Biochemist: A phenylalanine on one of the target's helices meets side chains from different helices of our binder. The target is the addiction module toxin RelE from an unclassified Candidatus Omnitrophota organism, possibly just one domain of it, and the minibinder has 68 residues.

Target: MLNYYENFLVYKGAHYAVYFHAETKDSSIVNEYFERCDDVAQASLLFLVKTMADIGHIYNENKFRIEDRQNKIYCFKPREERFFCFFFTGKKIIITSAYTKKKQKLDRHELKKAIQIRREYSS

Starting binder: MEEFLALYRKLREQGLSPQEILDELEAAFPEIVEREQRAAQTPPDESEEGRKRAREDVKLRKEDEEEQ

Predicted complex (target, then binder):
């Protein structure tokens, strides 16, 4: 149950393997979100994922940053899209959920969704 | 950039995985991949405060990276 993400690998690099969170073995809401993004946003996300997975860090806060220190939720920021994620055991990164940024401030409702998803991975 | 996106779209339409697409894009456009990686590593605020925050964020995630 908790390992459905294994069917939704995005990229495996030397430092991390990055996955989309999946609700079933065959379905992932955030993967479907990614598929609906335009090709520029898609490619931008994939570059950030590749960089993180291959290099192990992204220092540009306009591209990647922590958004909730208490629950350790981070965010990939390709163009106007926001893809929340967290670091999981075994050098994995789980992308939980995403939304299109419409205002300067972080959408707290969308952040709460990411926190809720991370809680499913707690033992 | 137009040629890069055209290749991306073509590979998506062919049903390649994100991993396969990134491998093909790096082979075809290594200078673009290198440029994007440099941009990801260049903080918009190169002040000491900006660099300190980046280091703290890396430190936070290490606990979650431990083996099961």
């Amino acid at each position: 149950m908790l390992n459905y993400y294994e069917n939704f690998l995005v990229y495996k690099g030397a430092h991390y393997a990055v996955y989309f969170h999946a609700e079933t073995k065959d379905s992932s809401i955030v993967n479907e979100y990614f598929e609906r993004c335009d090709d520029v946003a898609q490619a931008s996300l994939l570059f950030l994922v590749k960089t993180m997975a291959d290099i192990g860090h992204i220092y540009n806060e306009n591209k990647f940053r922590i958004e909730d220190r208490q629950n350790k939720i981070y965010c990939f920021k390709p163009r106007e899209e926001r893809f929340f994620c967290f670091f999981f055991t075994g050098k994995k990164i789980i992308i939980t959920s995403a939304y299109t940024k419409k205002k300067q401030k972080l959408d707290r409702h969308e952040l709460k969704k990411a926190i809720q998803i991370r809680r499913e991975y707690s033992s | 950039m137009e040629e890069f996106l055209a290749l991306y779209r073509k590979l998506r339409e062919q049903g390649l995985s994100p991993q396969e697409i990134l491998d093909e894009l790096e082979a075809a456009f290594p200078e673009i991949v290198e440029r994007e990686q440099r941009a990801a590593q260049t903080p918009p605020d190169e002040s000491e405060e900006g660099r300190k925050r980046a280091r703290e964020d890396v430190k936070l995630r290490k606990e979650d990276e431990e083996e099961q």

Structural biologist: That is target Phe47. All structures and binding outcomes here are computed predictions, not assay measurements. Each candidate is compared with the parent, meaning the best design so far.

Biochemist: Binder Ala54, in helix 4, rests against target Tyr59. Is the replacement Ala54Ile enhancing, neutral or detrimental?

Structural biologist: Neutral for predicted affinity, so the parent stays. Isoleucine meets the same tyrosine, and its extra bulk finds no new partner.

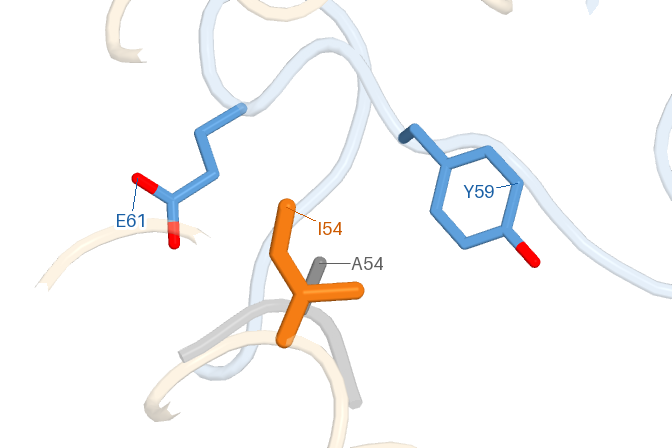
Ala54Ile beside target Tyr59 and Glu61, with the old side chain gray, the new one orange and target residues blue. Here and below, any dashes link polar atoms that lie close in one sampled model; a bond that most other predictions lack is treated as absent in the text.

Biochemist: Binder Glu36, in helix 3, lies against target Phe47. Could Glu36Arg give a tighter hold?

Structural biologist: No, the modelled hold stays similar, and glutamate remains. Arginine also touches the ring, as binder Leu22 and Leu25 now do, while binder Val33 leaves target Lys50. The side chain's carbon stretch may matter more here than its charge.

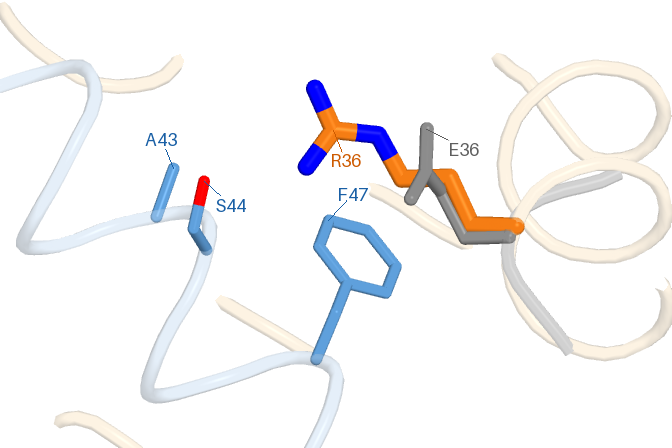
Glu36Arg with target Ala43, Ser44 and Phe47.

Biochemist: Binder Phe4, in helix 1, also contacts target Phe47. How does Phe4Leu alter the interaction?

Structural biologist: The predicted interaction is enhanced, and this candidate becomes the parent. Leucine keeps the contact, and binder Leu22 and Leu25 join it at the ring while binder Val33 loses touch there. The smaller side chain may let helix 2 settle around the phenylalanine, though the same added contacts bring no gain with Glu36Arg.

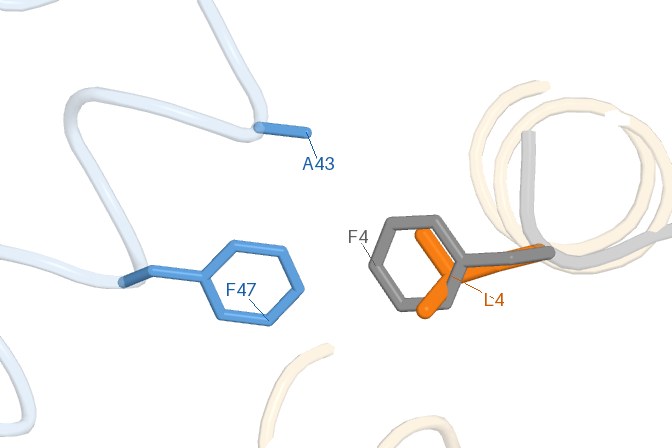
Phe4Leu with target Ala43 and Phe47.

Biochemist: Binder Leu60, in helix 4, leans on target Lys72. How would a candidate carrying Leu60Trp fare?

Structural biologist: Likely on par with the parent, which stays. Tryptophan meets target Arg69 instead. Helix 4 gains contacts with target Met52, His57 and Tyr59, but losses include the salt bridge from binder Glu63 to target Lys72, so the changes may cancel.

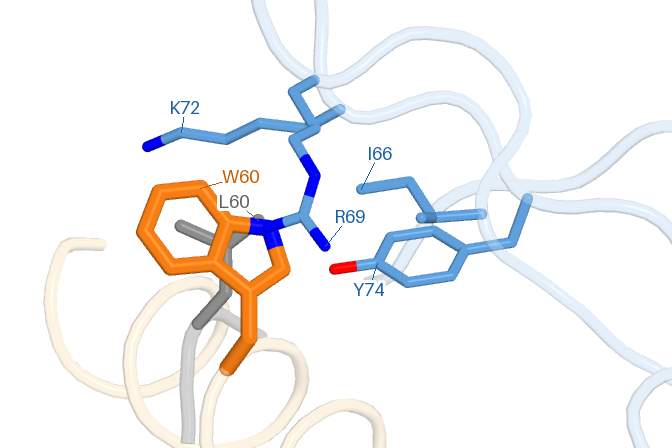
Leu60Trp with target Ile66, Arg69, Lys72 and Tyr74.

Biochemist: Binder Leu25, in helix 2, now touches target Phe47. Does Leu25Phe bind better?

Structural biologist: No, predicted binding stays about the same, and leucine is kept. The new ring meets target Phe47 but binder Leu22 no longer does, apparently trading one nonpolar contact for another.

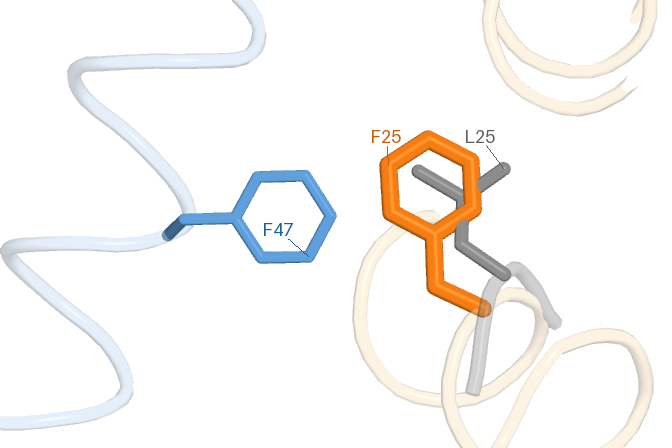
Leu25Phe beside target Phe47.

Biochemist: The backbone of binder Ala39, in helix 3, hydrogen-bonds to target Asn60. How would you classify Ala39Leu?

Structural biologist: As neutral in the predictions, so it is not carried forward. Leucine makes the same backbone bond, which presumably depends little on the side chain.

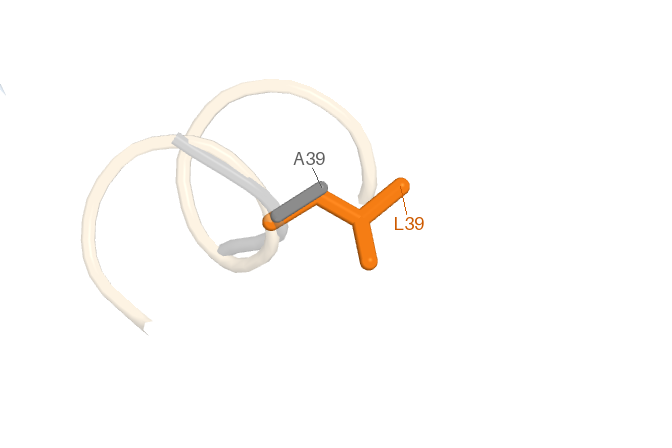
Ala39Leu, with no target residue close enough to be drawn.

Biochemist: Binder Arg12, in helix 1, forms a salt bridge with target Glu35. Could Arg12His tighten the grip?

Structural biologist: No, the expected grip is similar, and arginine stays. Histidine hydrogen-bonds to the same glutamate, so a polar link survives, though that link may contribute little in either form.

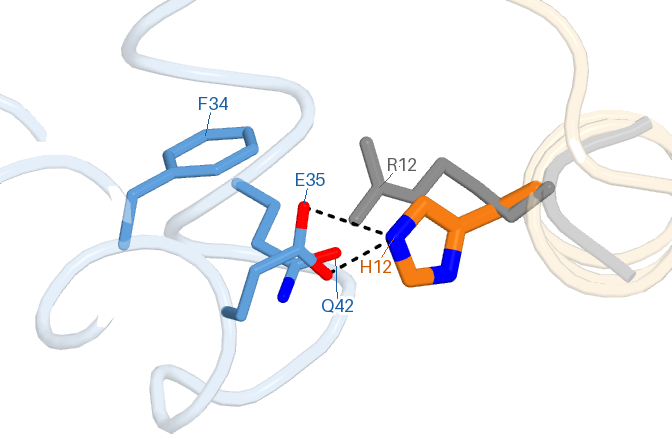
Arg12His with target Phe34, Glu35 and Gln42.

Biochemist: Binder Glu26, in helix 2, pairs with the charge of target Lys50. What does Glu26Lys do to the interaction?

Structural biologist: It leaves the computed interaction essentially unaltered, and the parent stands. Lysine finds no lasting partner on the target. Salt bridges open to water often yield little net benefit, which could explain why even a charge reversal is tolerated.

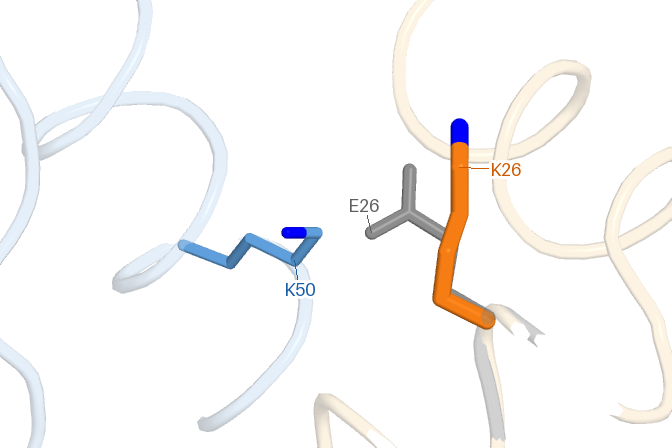
Glu26Lys beside target Lys50.

Biochemist: Binder Gln19, in helix 2, touches target Tyr11 and hydrogen-bonds to the backbone of target Lys12. Were the binder to carry Gln19Ala, how would it compare?

Structural biologist: Probably level with the parent, so glutamine remains. Alanine only grazes target Val10 and Tyr11, while the backbone of binder Gln68 gains a hydrogen bond to target Thr89. Either the glutamine side chain adds little or that distant gain compensates.

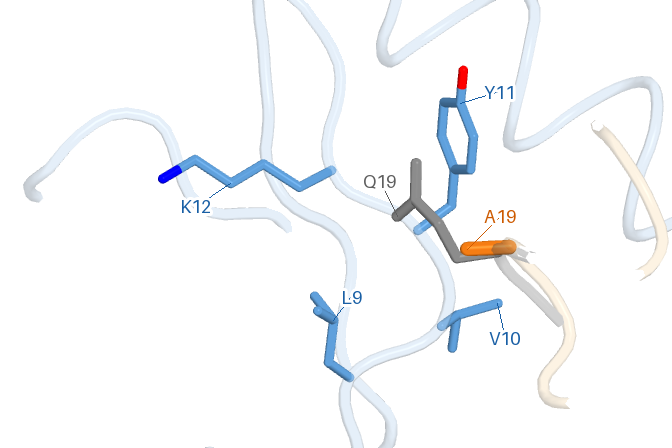
Gln19Ala with target Leu9, Val10, Tyr11 and Lys12.

Biochemist: Binder Gln41, in helix 3, lies against target His57 and hydrogen-bonds to its backbone and side chain. Does Gln41Leu improve binding?

Structural biologist: No, modelled binding is about the same, and the parent is kept. Leucine gives up those bonds but touches target Thr51 and His57, and several helix 4 contacts rearrange. Nonpolar contact may make up for the lost polar ones.

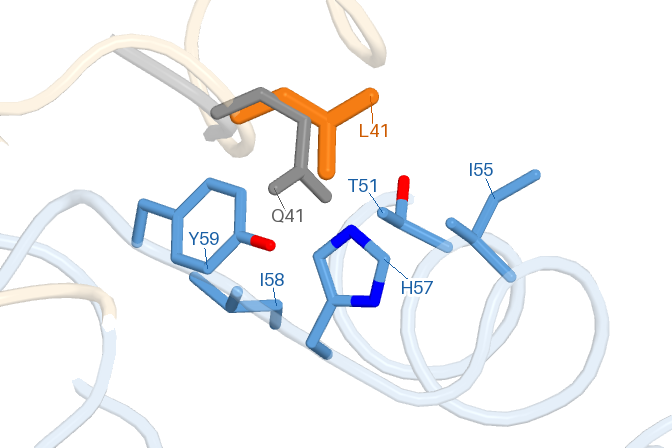
Gln41Leu with target Thr51, Ile55, His57, Ile58 and Tyr59.

Biochemist: Binder Pro43, in the loop after helix 3, sits against target Tyr59. Is Pro43Asn enhancing, neutral or detrimental?

Structural biologist: Neutral, by prediction, so proline stays. Asparagine keeps the contact and adds a hydrogen bond to the tyrosine's backbone. Among other shifts, however, binder Asp45 approaches the like charge of target Glu61, and binder Pro44 leaves target Asn62, possibly offsetting the new bond.

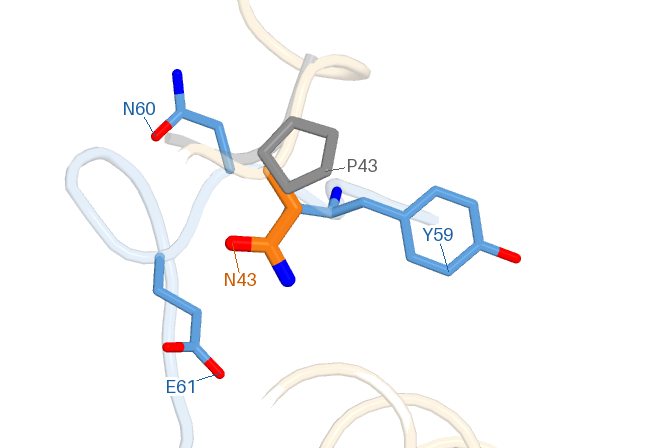
Pro43Asn with target Tyr59, Asn60 and Glu61.

Biochemist: Binder Arg61, in helix 4, lies among target Tyr16, Tyr74 and Phe87, and hydrogen-bonds to the backbone of target Gly56. Could Arg61Phe give a tighter hold?

Structural biologist: Yes, a tighter predicted hold, making this the new parent. Phenylalanine nestles against target Met52, His57, Phe64, Tyr74 and Phe87, and binder Val58 reaches target His57 and Tyr59. This largely aromatic pocket probably suits a neutral ring better than a charge that must shed water to enter. The gain comes even though binder Asp57 loses its salt bridge to target Arg69 and nears target Glu61.

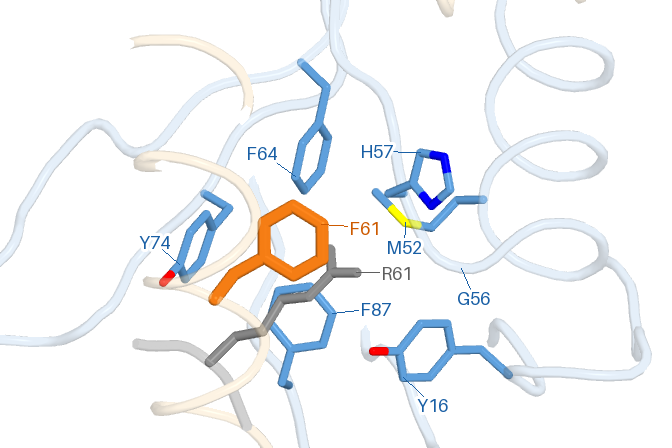
Arg61Phe with target Tyr16, Met52, Gly56, His57, Phe64, Tyr74 and Phe87.

Biochemist: Binder Arg12 still pairs with target Glu35. How does Arg12Tyr change the interaction?

Structural biologist: The predicted interaction is much the same, so arginine remains. Tyrosine only brushes target Glu35 and Gln42, and binder Ala40 loses contact with target Ile58. Together with the histidine candidate, this suggests the salt bridge is dispensable.

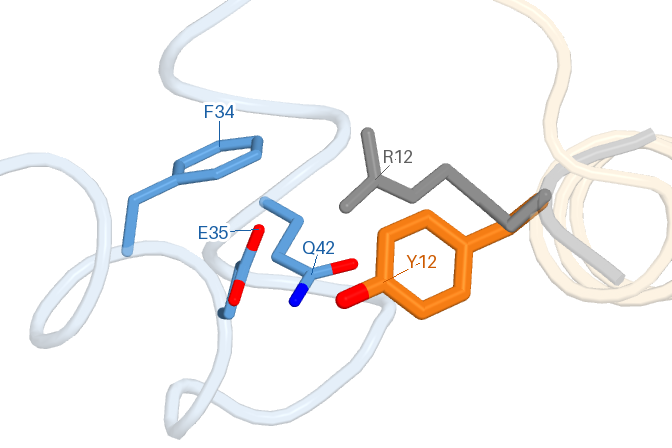
Arg12Tyr with target Phe34, Glu35 and Gln42.

Biochemist: Binder Glu65, in helix 4, touches target Tyr16 and Lys91, with a hydrogen bond to the former and a salt bridge to the latter. How would Glu65Val fare?

Structural biologist: Likely better than the parent, and it is carried forward. Valine drops those polar bonds and rests against target Tyr16 and Phe87, although binder Leu60 and Gln68 lose touch with target Ile66 and Thr89, respectively. One helical turn from binder Phe61, it plausibly extends the same nonpolar patch.

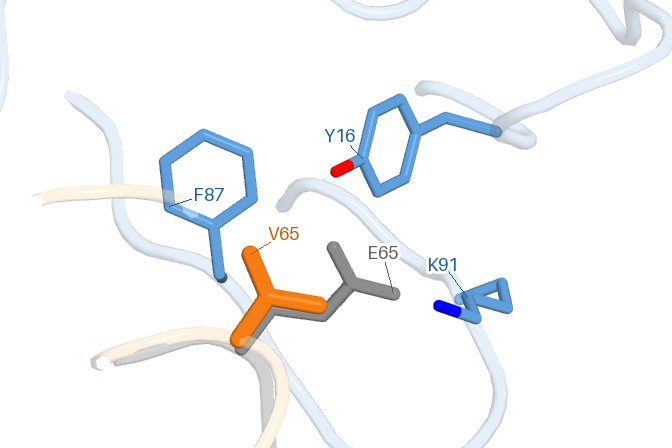
Glu65Val with target Tyr16, Phe87 and Lys91.

Biochemist: In this parent, binder Lys62, in helix 4, hydrogen-bonds to the backbone of target Gly56. Does Lys62Gly bind better?

Structural biologist: No, it is predicted to bind far worse, so lysine stays. Glycine makes no persistent target contact, and binder Gln68 comes away from target Phe88. The lost bond may matter, and flexible glycine may also destabilize the helix that presents binder Phe61 and Val65. This candidate cannot separate those effects.

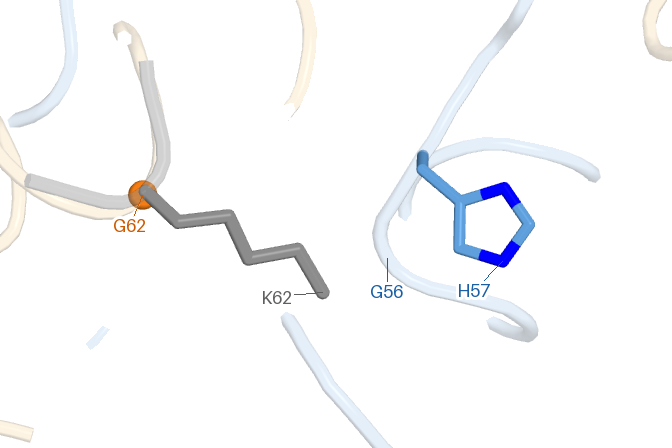
Lys62Gly with target Gly56 and His57.

Biochemist: Binder Gln37, in helix 3, now only skims target Thr51. How would you classify Gln37Ile?

Structural biologist: Neutral for computed affinity, leaving the parent in place. Isoleucine makes only glancing contact with target Lys50, Thr51 and Ile55, perhaps too little to benefit from being nonpolar. Binder Val33 regains target Phe47, while binder Gln41 stops resting against target Tyr59.

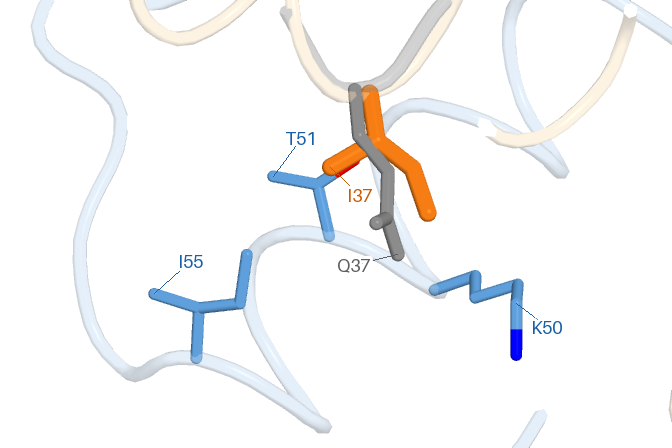
Gln37Ile with target Lys50, Thr51 and Ile55.

Biochemist: Binder Pro18, in helix 2, contacts target Val10 and Leu46. Could Pro18Lys strengthen the hold?

Structural biologist: No, the predicted hold stays similar, and proline is retained. Lysine keeps those contacts, reaches target Phe34 and forms a salt bridge with target Glu35. But the backbone hydrogen bond between binder Gln19 and target Val10 disappears, which may cancel the benefit.

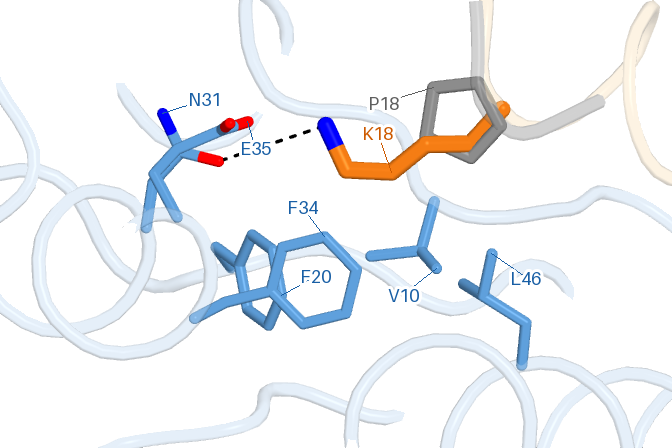
Pro18Lys with target Val10, Phe20, Asn31, Phe34, Glu35 and Leu46.

Biochemist: Binder Leu60 now has just a marginal contact with target Arg69. How does Leu60Ala alter the interaction?

Structural biologist: The modelled interaction is essentially unchanged, and the parent stays. Alanine has no stable contact with the target. With tryptophan also neutral in an earlier parent, this position seems peripheral.

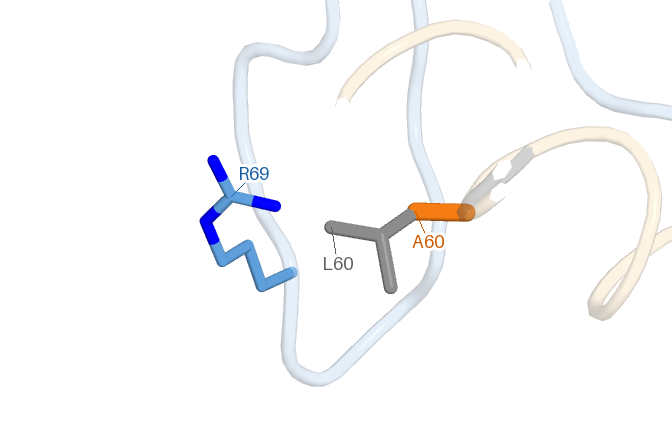
Leu60Ala beside target Arg69.

Biochemist: Which design comes out best overall?

Structural biologist: The one carrying Phe4Leu + Arg61Phe + Glu65Val. It is predicted to bind far better than the starting design, and its interface is modelled with confidence.

Its sequence is: MEELLALYRKLREQGLSPQEILDELEAAFPEIVEREQRAAQTPPDESEEGRKRAREDVKLFKEDVEEQ

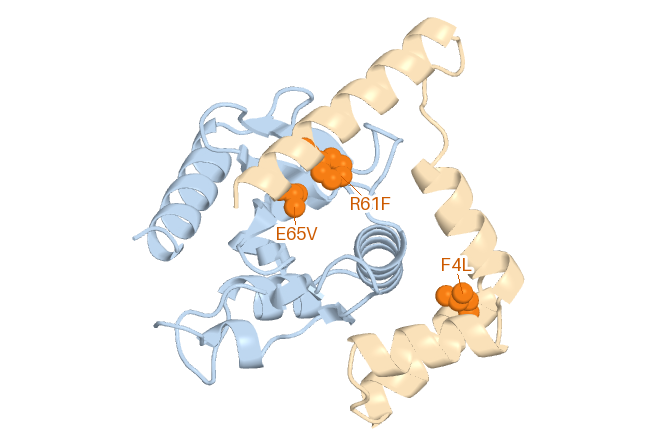
The whole final complex, with the target pale blue, the binder pale orange and the side chains of Phe4Leu + Arg61Phe + Glu65Val as orange spheres.

Biochemist: So what does this target want from a binder?

Structural biologist: The predictions favor well-fitted nonpolar side chains in two regions. Around target Phe47, they prefer leucine to phenylalanine at binder position 4, alongside binder Leu22 and Leu25. In the pocket formed by target Met52, His57, Tyr74 and Phe87, they favor an aromatic ring at binder position 61, with a small nonpolar side chain at 65 reaching target Tyr16 and Phe87.

Between those regions, binder residues 39 to 42 hydrogen-bond to the target loop from His57 to Asn60, largely through backbone atoms, and the side chains tried at 39 and 41 make little predicted difference. The salt bridges from binder positions 12 and 26 appear individually dispensable, and position 60 tolerates both large and small residues.

The predictions also favor keeping binder Lys62, with its bond to the backbone of target Gly56, and glycine there is the clearest thing to avoid. Added bulk at binder positions 25, 39, 54 or 60 brings no expected gain, nor do new polar bonds at 18 or 43 that come with losses elsewhere.